The target was the Peptidase A2 domain-containing protein from Bacteria candidate phyla.

Target sequence: MALEVTPGAPITVEARLNGVSLTLIVDTGADRTVISPEAIERAGLGNQAGRPVQVVGVTGTSTATLITVPLLDVAGARIGPIVVVAHALPQTFRGSGAGGPGGNAIDGLLGRDVLDVFTLSVDTASGRATLTPR

Starting minibinder sequence: MEFEEFLKIIKKENEEFLKKQSEESLRKLYEGLKNDEKEFEKFLKLIQKLKGLISKKKKVKQISFLIKKNSGFGYLLFFFIIEN

Structure prediction before any mutation:
Amino acid sequence: MALEVTPGAPITVEARLNGVSLTLIVDTGADRTVISPEAIERAGLGNQAGRPVQVVGVTGTSTATLITVPLLDVAGARIGPIVVVAHALPQTFRGSGAGGPGGNAIDGLLGRDVLDVFTLSVDTASGRATLTPR
Amino acid sequence: MEFEEFLKIIKKENEEFLKKQSEESLRKLYEGLKNDEKEFEKFLKLIQKLKGLISKKKKVKQISFLIKKNSGFGYLLFFFIIEN
């Protein structure tokens, strides 16, 4: 599956969370797939009692929630049930209303928990990337 | 600062963290921090705090991602999810 590559921007992929369209950053540096609380709510999963987990970052400590997702559809693969992390994303990724590139809000990070079932190919010379089921 | 010097500093602060990173992740981290002393200091404190959490036998998952700046530079943000 060909991915969107925009110079100076993260590689993104379209996914469906419980049938609802999301835009996710392909993040080989993430052990876990992270979905914004707003996107979790859009997918009808906002009432799930998730398990709280601690998040530690450069700006301090916060709390995220582990949410079980019945189905995540990515690049032609159907993955689920899968546990994802519901946590706020940096404000620069959440809204395109302030003039964000491409116009699309970022709904999360697709991590290695999902990416490991794919081969990610990136050709920086052509500005093209592909995500192919193994 | 050169990449090798960067690696020596990271190794001194948390060798286990360093060993778990891919070269791609370390390169991204270096590019994001090499000219930002305040962010580098914050990052060093973070990996030192992580060392304490690991010694308490917490299950730790890593998240890192690239943030674009106005100048066209991106840098890697790191944070960790502590699972019990």

Every structure and binding outcome here was computed, and none was measured.

## Variant 1

Predicted binding improved under S25N, K42D and L66P, and this variant became the incumbent. On the binder's first strand, L66 had only grazed target P10 and F93, whereas proline packed against target I25, a plausible nonpolar partner for its ring. Helical positions 25 and 42 kept their marginal contacts with target G29 and V58, respectively. The proline made the clearest structural difference, but its contribution was not isolated.

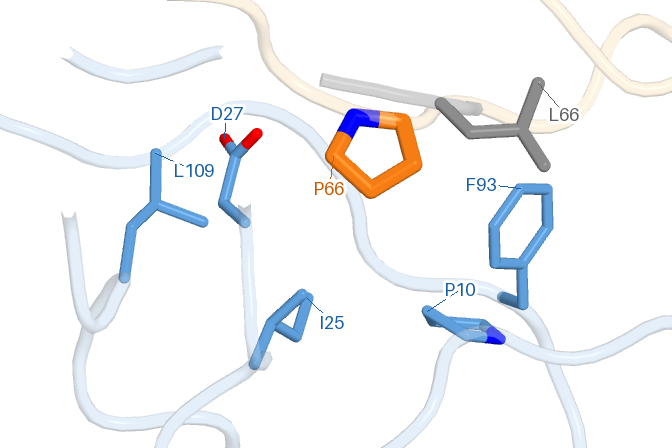
L66P near target P10, I25 and F93, with the old side chain gray, the new one orange and target residues blue. Each close-up shows one of several predicted models, with close polar atoms joined by dashes; the text counts only contacts that most of the models share.

## Variant 2

With K20R, F78K and E83L, the binder was expected to bind less tightly than the incumbent. Arginine preserved the salt bridge from position 20, in the second helix, to target D31, and K78 gained packing against target V55. Leucine, however, could not replace the salt bridge from second-strand E83 to target R32. Binder F79 and I81 also lost target V55 and V53, respectively, so both charge pairing and nonpolar packing may have suffered.

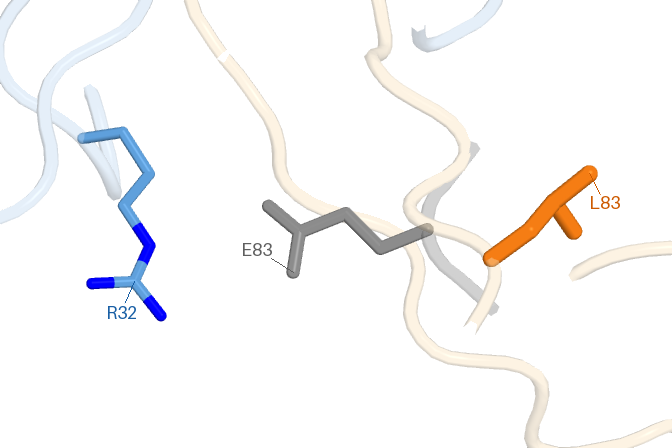
Binder E83L beside target R32.

## Variant 3

The combination of L46V, K61R and F65L was predicted to reduce affinity. In the binder's fourth helix, L46 had covered target V56, G57 and V58, while valine reached only V58. On the first strand, L65 kept target P90 and L109 but lost L89, and R61 remained near the like-charged target R32. Binder E83 also lost its salt bridge. Reduced nonpolar coverage was one plausible cause.

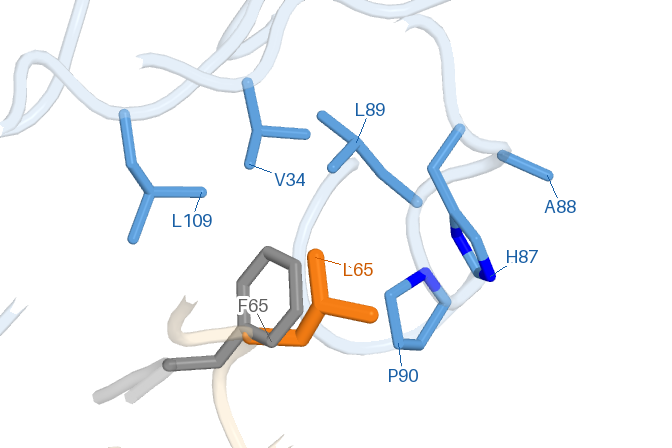
Binder F65L among target L89, P90 and L109.

## Variant 4

With F43A and K68E introduced, modelled affinity fell. Alanine removed the faint contact between helical F43 and target V58, while first-strand position 68, previously without a steady partner, settled against target G8. These small changes explained little. Elsewhere, binder K20 lost its salt bridge to target D31, and binder I82 its packing against target V56.

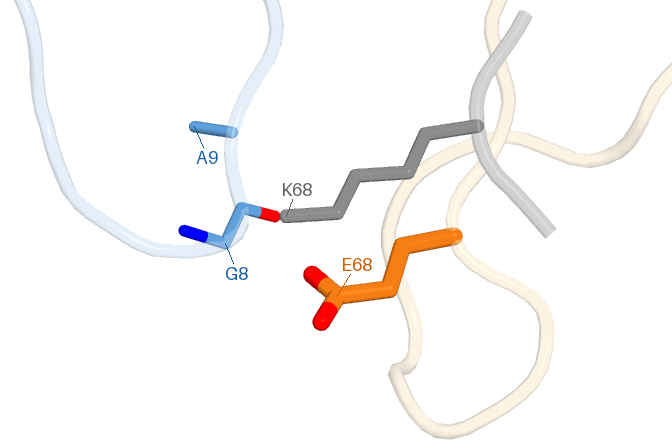
K68E near target G8 and A9, with the old binder overlaid on the new pose.

## Variant 5

The L46Y, Q62R and E83S variant was expected to bind far more weakly than the incumbent. It could not be placed reliably on the target, leaving its contacts unknown. Previously, binder L46 had rested on target V56 to V58, binder Q62 had hydrogen-bonded to target G29 and D31, and binder E83 had paired with target R32. Adding positive charge and removing negative charge near that arginine may have been unfavorable, as may tyrosine's bulk.

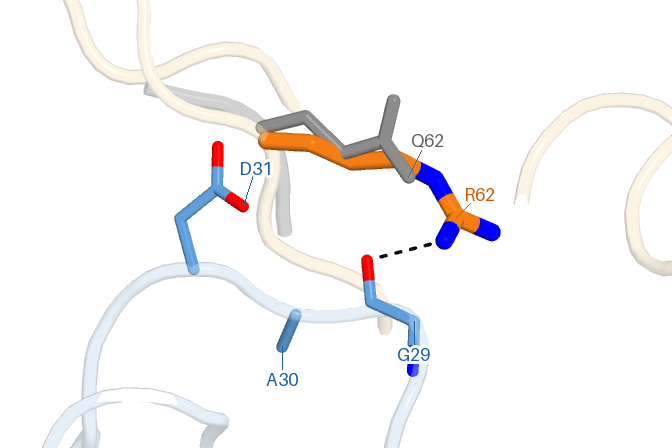
Binder Q62R with target G29, A30 and D31.

## Variant 6

Binding was computed for Q62P, F65I and I67V, which together hurt it. The pose shifted with these first-strand mutations. P62 retained a backbone-to-backbone hydrogen bond with target D31 but lacked glutamine's other hydrogen bonds. I65 exchanged target L89 for F93, and position 67 lost its light touch on target F93. New contacts, including binder L50 against target V56, apparently did not compensate.

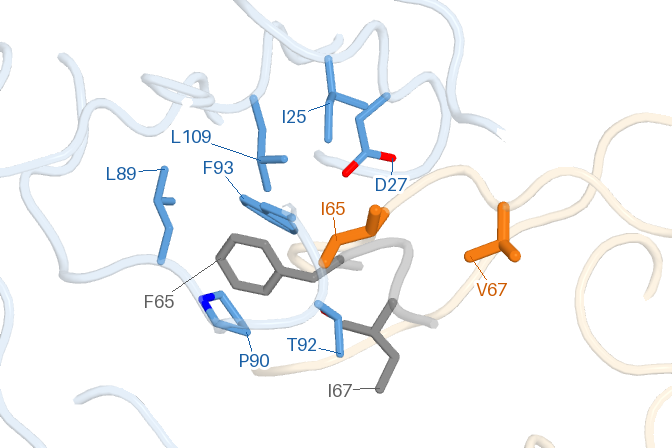
Binder F65I and I67V near target L89, P90, F93 and L109.

## Variant 7

Predicted binding was severely impaired under Q62P, F65E and K68E, and no dependable complex emerged. Binder F65 had occupied a nonpolar patch formed by target L89, P90 and L109, where burying a carboxylate would probably be costly. Proline also removed the hydrogen-bonding side chain of binder Q62, while K68 had had no steady contact to lose.

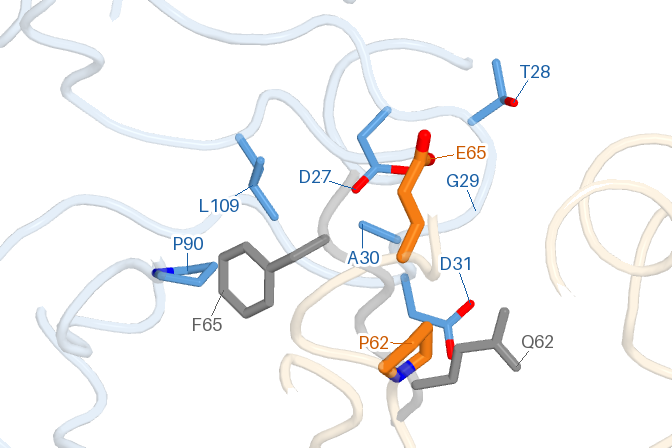
F65E and Q62P near target D31, P90 and L109, with the variant overlaid on the earlier design's pose.

## Variant 8

With L46E and F79I, the binder was expected to bind much less tightly. Its position on the target was too uncertain to read contacts from. In the incumbent, helical L46 had lain against target V56, G57 and V58, and second-strand F79 against target V55. Isoleucine kept position 79 nonpolar, whereas glutamate brought a charge that those valine and glycine residues could not balance.

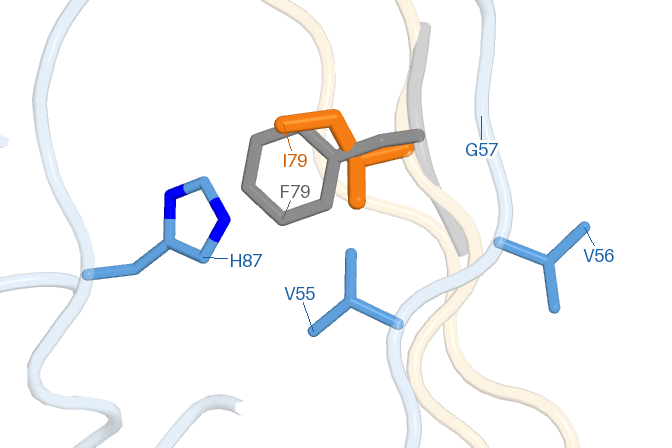
Binder F79I with target V55, V56, G57 and H87.

## Variant 9

F80L, I81F and I82V amounted to an affinity-reducing change in the prediction. The pose moved, and the binder's second strand appeared to slip in register. F81 took over the backbone hydrogen bond to target Q54 and the packing on target V56, both formerly supplied by I82. L80 packed against target V53 and V55 but lacked F80's backbone bond to target V56. The original strand pairing seemed the better fit.

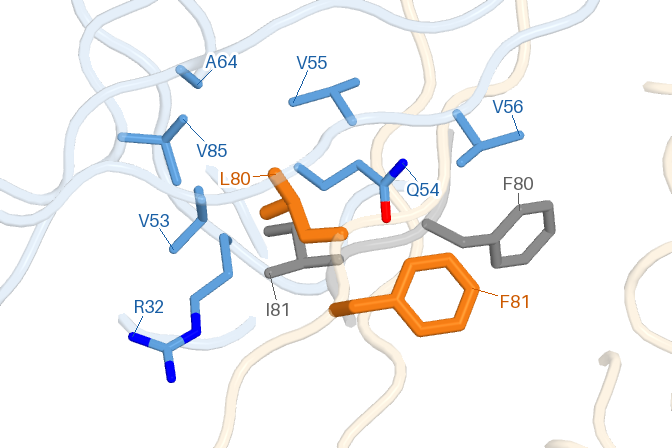
I81F and F80L along target V53 to V56, with the old binder overlaid on the new pose.

## Variant 10

Once K20P, P66E and I82N were introduced, computed affinity fell. Proline removed the salt bridge from binder position 20 to target D31 and may have strained its helix. E66 merely brushed target I25, against which P66 had packed. N82 held the backbone bond to target Q54 but lost isoleucine's packing on target Q54 and V56, suggesting that the side chain mattered alongside strand pairing.

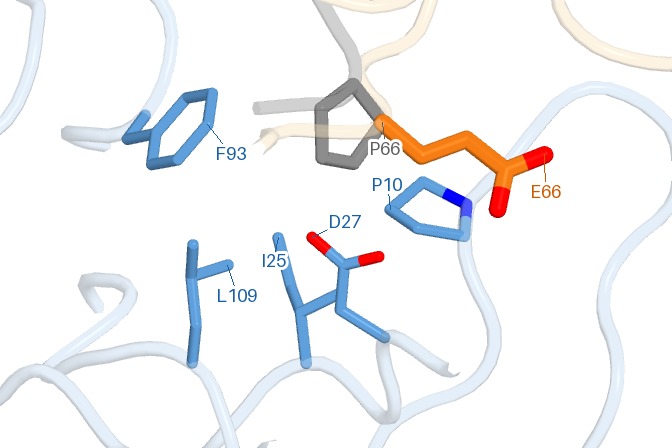
Binder P66E near target P10, I25, D27 and F93.

## Variant 11

Compared with the incumbent, the L46W, P66A and F79Y variant was expected to bind more weakly. No trustworthy arrangement was obtained. Each mutation altered a nonpolar contact: binder L46 with target V56 to V58, P66 with target I25, and F79 with target V55. Tryptophan may have been too large, but there were no new contacts to test that explanation against.

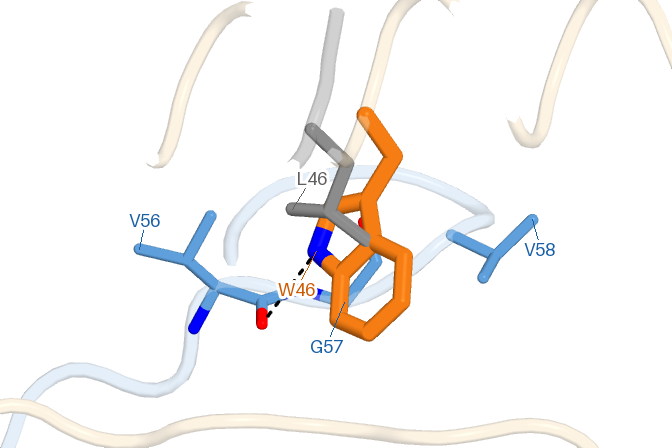
Binder L46W beside target V56, G57 and V58.

## Variant 12

Binding was modelled for Q62P and I82V, and the pair hurt it. Both positions kept their backbone pairing, with target D31 and Q54 respectively. However, proline gave up the hydrogen bond to target G29, and the shorter valine no longer packed against target Q54 and V56. Binder F65 also lost target L89 and L109, so the cost may have extended beyond the mutated sites.

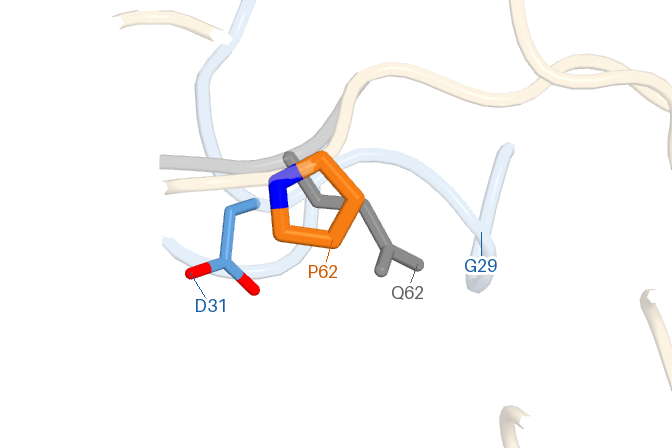
Binder Q62P beside target G29 and D31.

## Variant 13

Under K20I, F65K and I82M, predicted binding was impaired, and the binder found no reliable placement. Isoleucine could not reproduce K20's salt bridge to target D31, and flexible methionine replaced a branched residue that had packed against target Q54 and V56. Lysine at 65, like glutamate earlier, probably suited the nonpolar patch at target L89, P90 and L109 poorly.

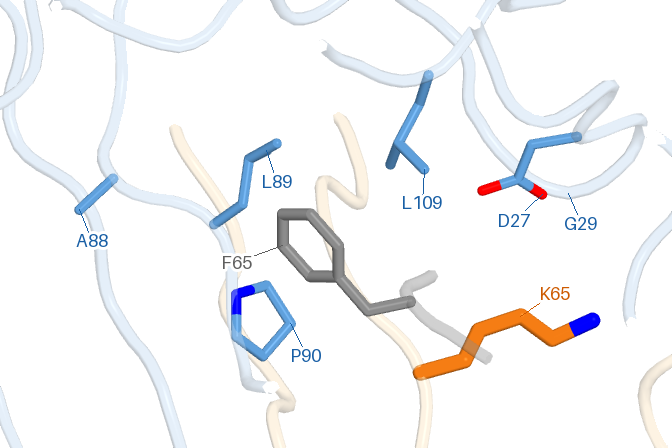
F65K near target L89, P90 and L109, with the variant overlaid on the earlier design's pose.

## Variant 14

With P66K and I67L, the binder was expected to hold the target less tightly. Lysine traded proline's packing on target I25 for a glancing contact with target D27, without forming a salt bridge. L67 lost isoleucine's marginal contact with target F93, and binder K20 lost its bridge to target D31. The result was consistent with a preference for compact nonpolar packing at position 66.

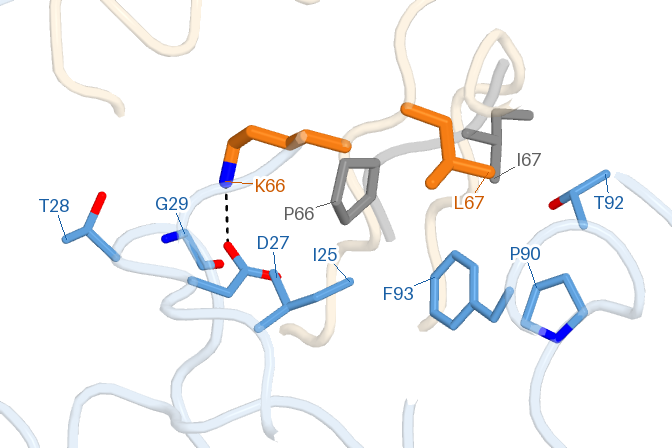
Binder P66K and I67L near target I25, D27 and F93.

## Variant 15

L46V with F79I was predicted to enhance affinity greatly, and this variant became the incumbent. V46 kept target G57 and V58 while releasing V56. I79 retained target V55 and added H87, and its branched shape generally suits a strand. Binder D42 and K49 gained packing on target G60's segment, at V58 and G60 respectively, and binder S64 paired its backbone with target G29. The earlier hydrogen bonds from binder Q62 and S64 to G29 disappeared, as did binder K20's salt bridge.

Variant 8 differed only in having glutamate at 46, so valine was strongly favored over it. L46V had also appeared in the weaker variant 3, however, and neither mutation could claim the gain alone.

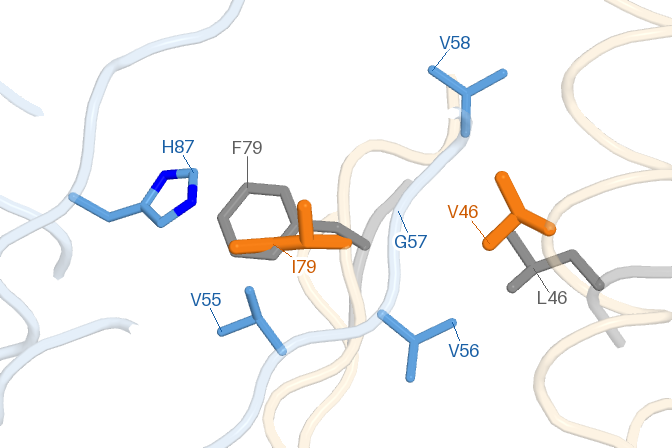
Binder F79I and L46V with target V55 to V58 and H87.

## Variant 16

With S64P and F78W introduced into the new incumbent, predicted affinity fell sharply. P64 still touched target G29 but lost the backbone hydrogen bond, consistent with proline's lack of an amide hydrogen. Binder F78, which in this incumbent lay across target H87, A88, L89 and P90, gave way to a tryptophan that only skimmed target V56 and G57. Either loss could have mattered.

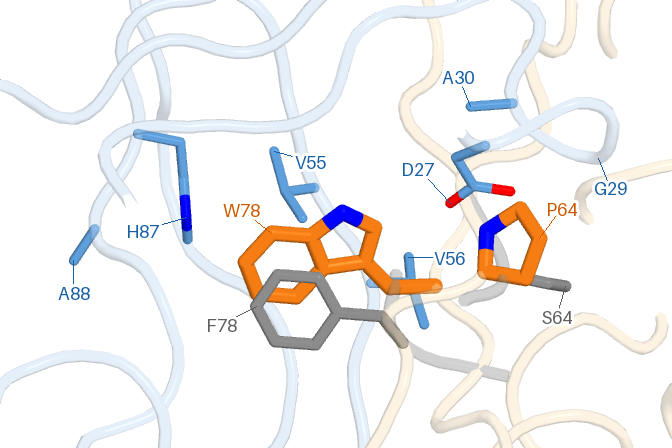
Binder F78W and S64P near target G29, A30, V56, H87 and A88.

## Variant 17

Q62P and I82V, now made on the incumbent carrying V46 and I79, were expected to weaken binding greatly. Unlike in variant 12, no credible pose was found. Binder Q62 had hydrogen-bonded with target D31, and I82 had paired with target Q54 and packed against target V56. The pair was thus unfavorable in both backgrounds, possibly because it disturbed both strands at once.

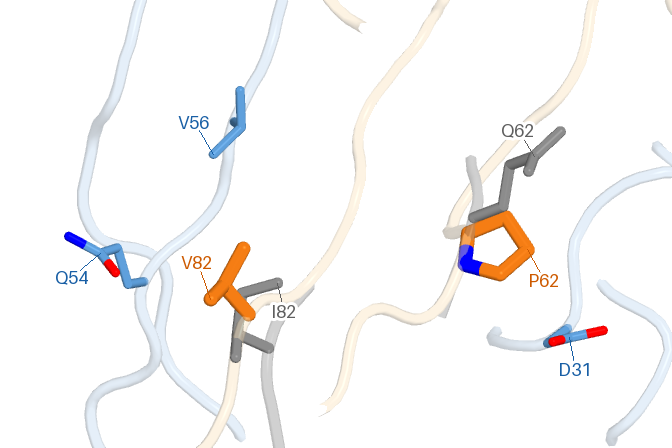
Binder Q62P and I82V with target D31, Q54 and V56.

## Variant 18

Binding was computed for K61R, F73W and I82V, which hurt it substantially. R61 lost lysine's packing on target D31 and held its charge near target R32. V82 kept its backbone bond to target Q54 but lost target V56. On the second strand, W73 added target G8 to phenylalanine's contacts with target A9 and P10, yet this wider coverage did not rescue the combination.

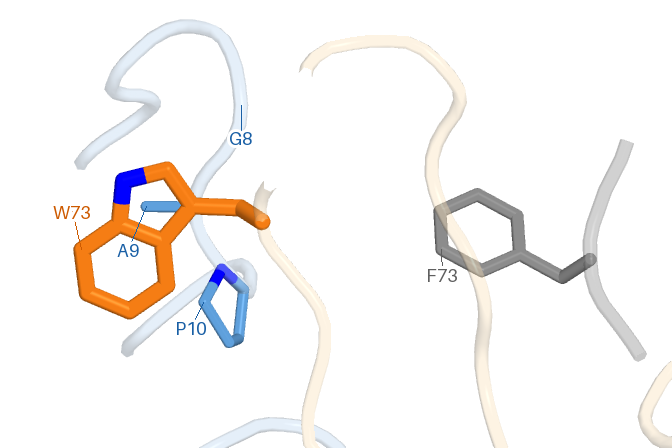
F73W against target G8, A9 and P10, with the old binder overlaid on the new pose.

## Variant 19

Modelled binding was greatly impaired under K61R and Q62P. R61 formed a salt bridge with target D31 but also sat near the positive target R32, while P62 kept only part of glutamine's hydrogen bonding to D31. The pose shifted, and binder S64 and P66 lost packing on target G29 and P10, respectively, while binder Y75 lost its hydrogen bond to target T28. These losses may have outweighed the new bridge.

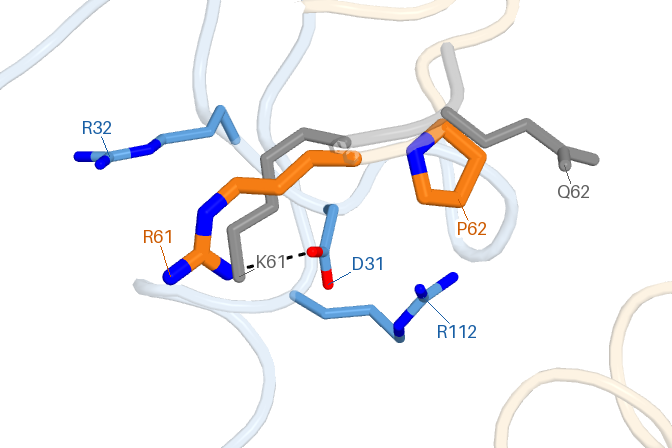
Binder Q62P and K61R near target D31, R32 and R112.

## The final design and the target's preferences

Variant 15 was the best overall, carrying S25N, K42D, L46V, L66P and F79I. It was predicted to bind far better than the starting design, with a confidently modelled interface.

Final sequence: MEFEEFLKIIKKENEEFLKKQSEENLRKLYEGLKNDEKEFEDFLKVIQKLKGLISKKKKVKQISFPIKKNSGFGYLLFIFIIEN

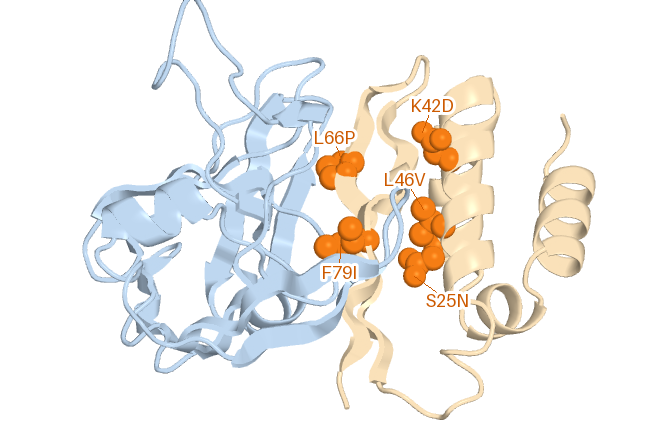
The final complex, with the target pale blue, the binder pale orange and side chains that differ from the start as orange spheres.

The predictions favored backbone pairing through both strands: binder Q62 and S64 with target D31 and G29, and binder F80 and I82 with target V56 and Q54. Nonpolar side chains surrounded those bonds. The preferred design had phenylalanine at 65 against target P90 and F93, phenylalanine at 78 against target H87 to P90, and proline at 66 against target P10 and I25. Isoleucines at 79, 81 and 82 covered the target's V53 to V56 strand, and a small nonpolar valine at 46 met target G57 and V58. Binder E83 kept its salt bridge to target R32, whereas the bridge from binder K20 was dispensable.

The predictions disfavored combinations with charge at binder positions 46, 65 or 66, large aromatics at 46, tryptophan at 78, proline at 62 or 64, arginine at 61, or replacements for I82 and E83. Because mutations came in groups, most of these preferences remained inferences, and the most directly supported was valine over glutamate at 46.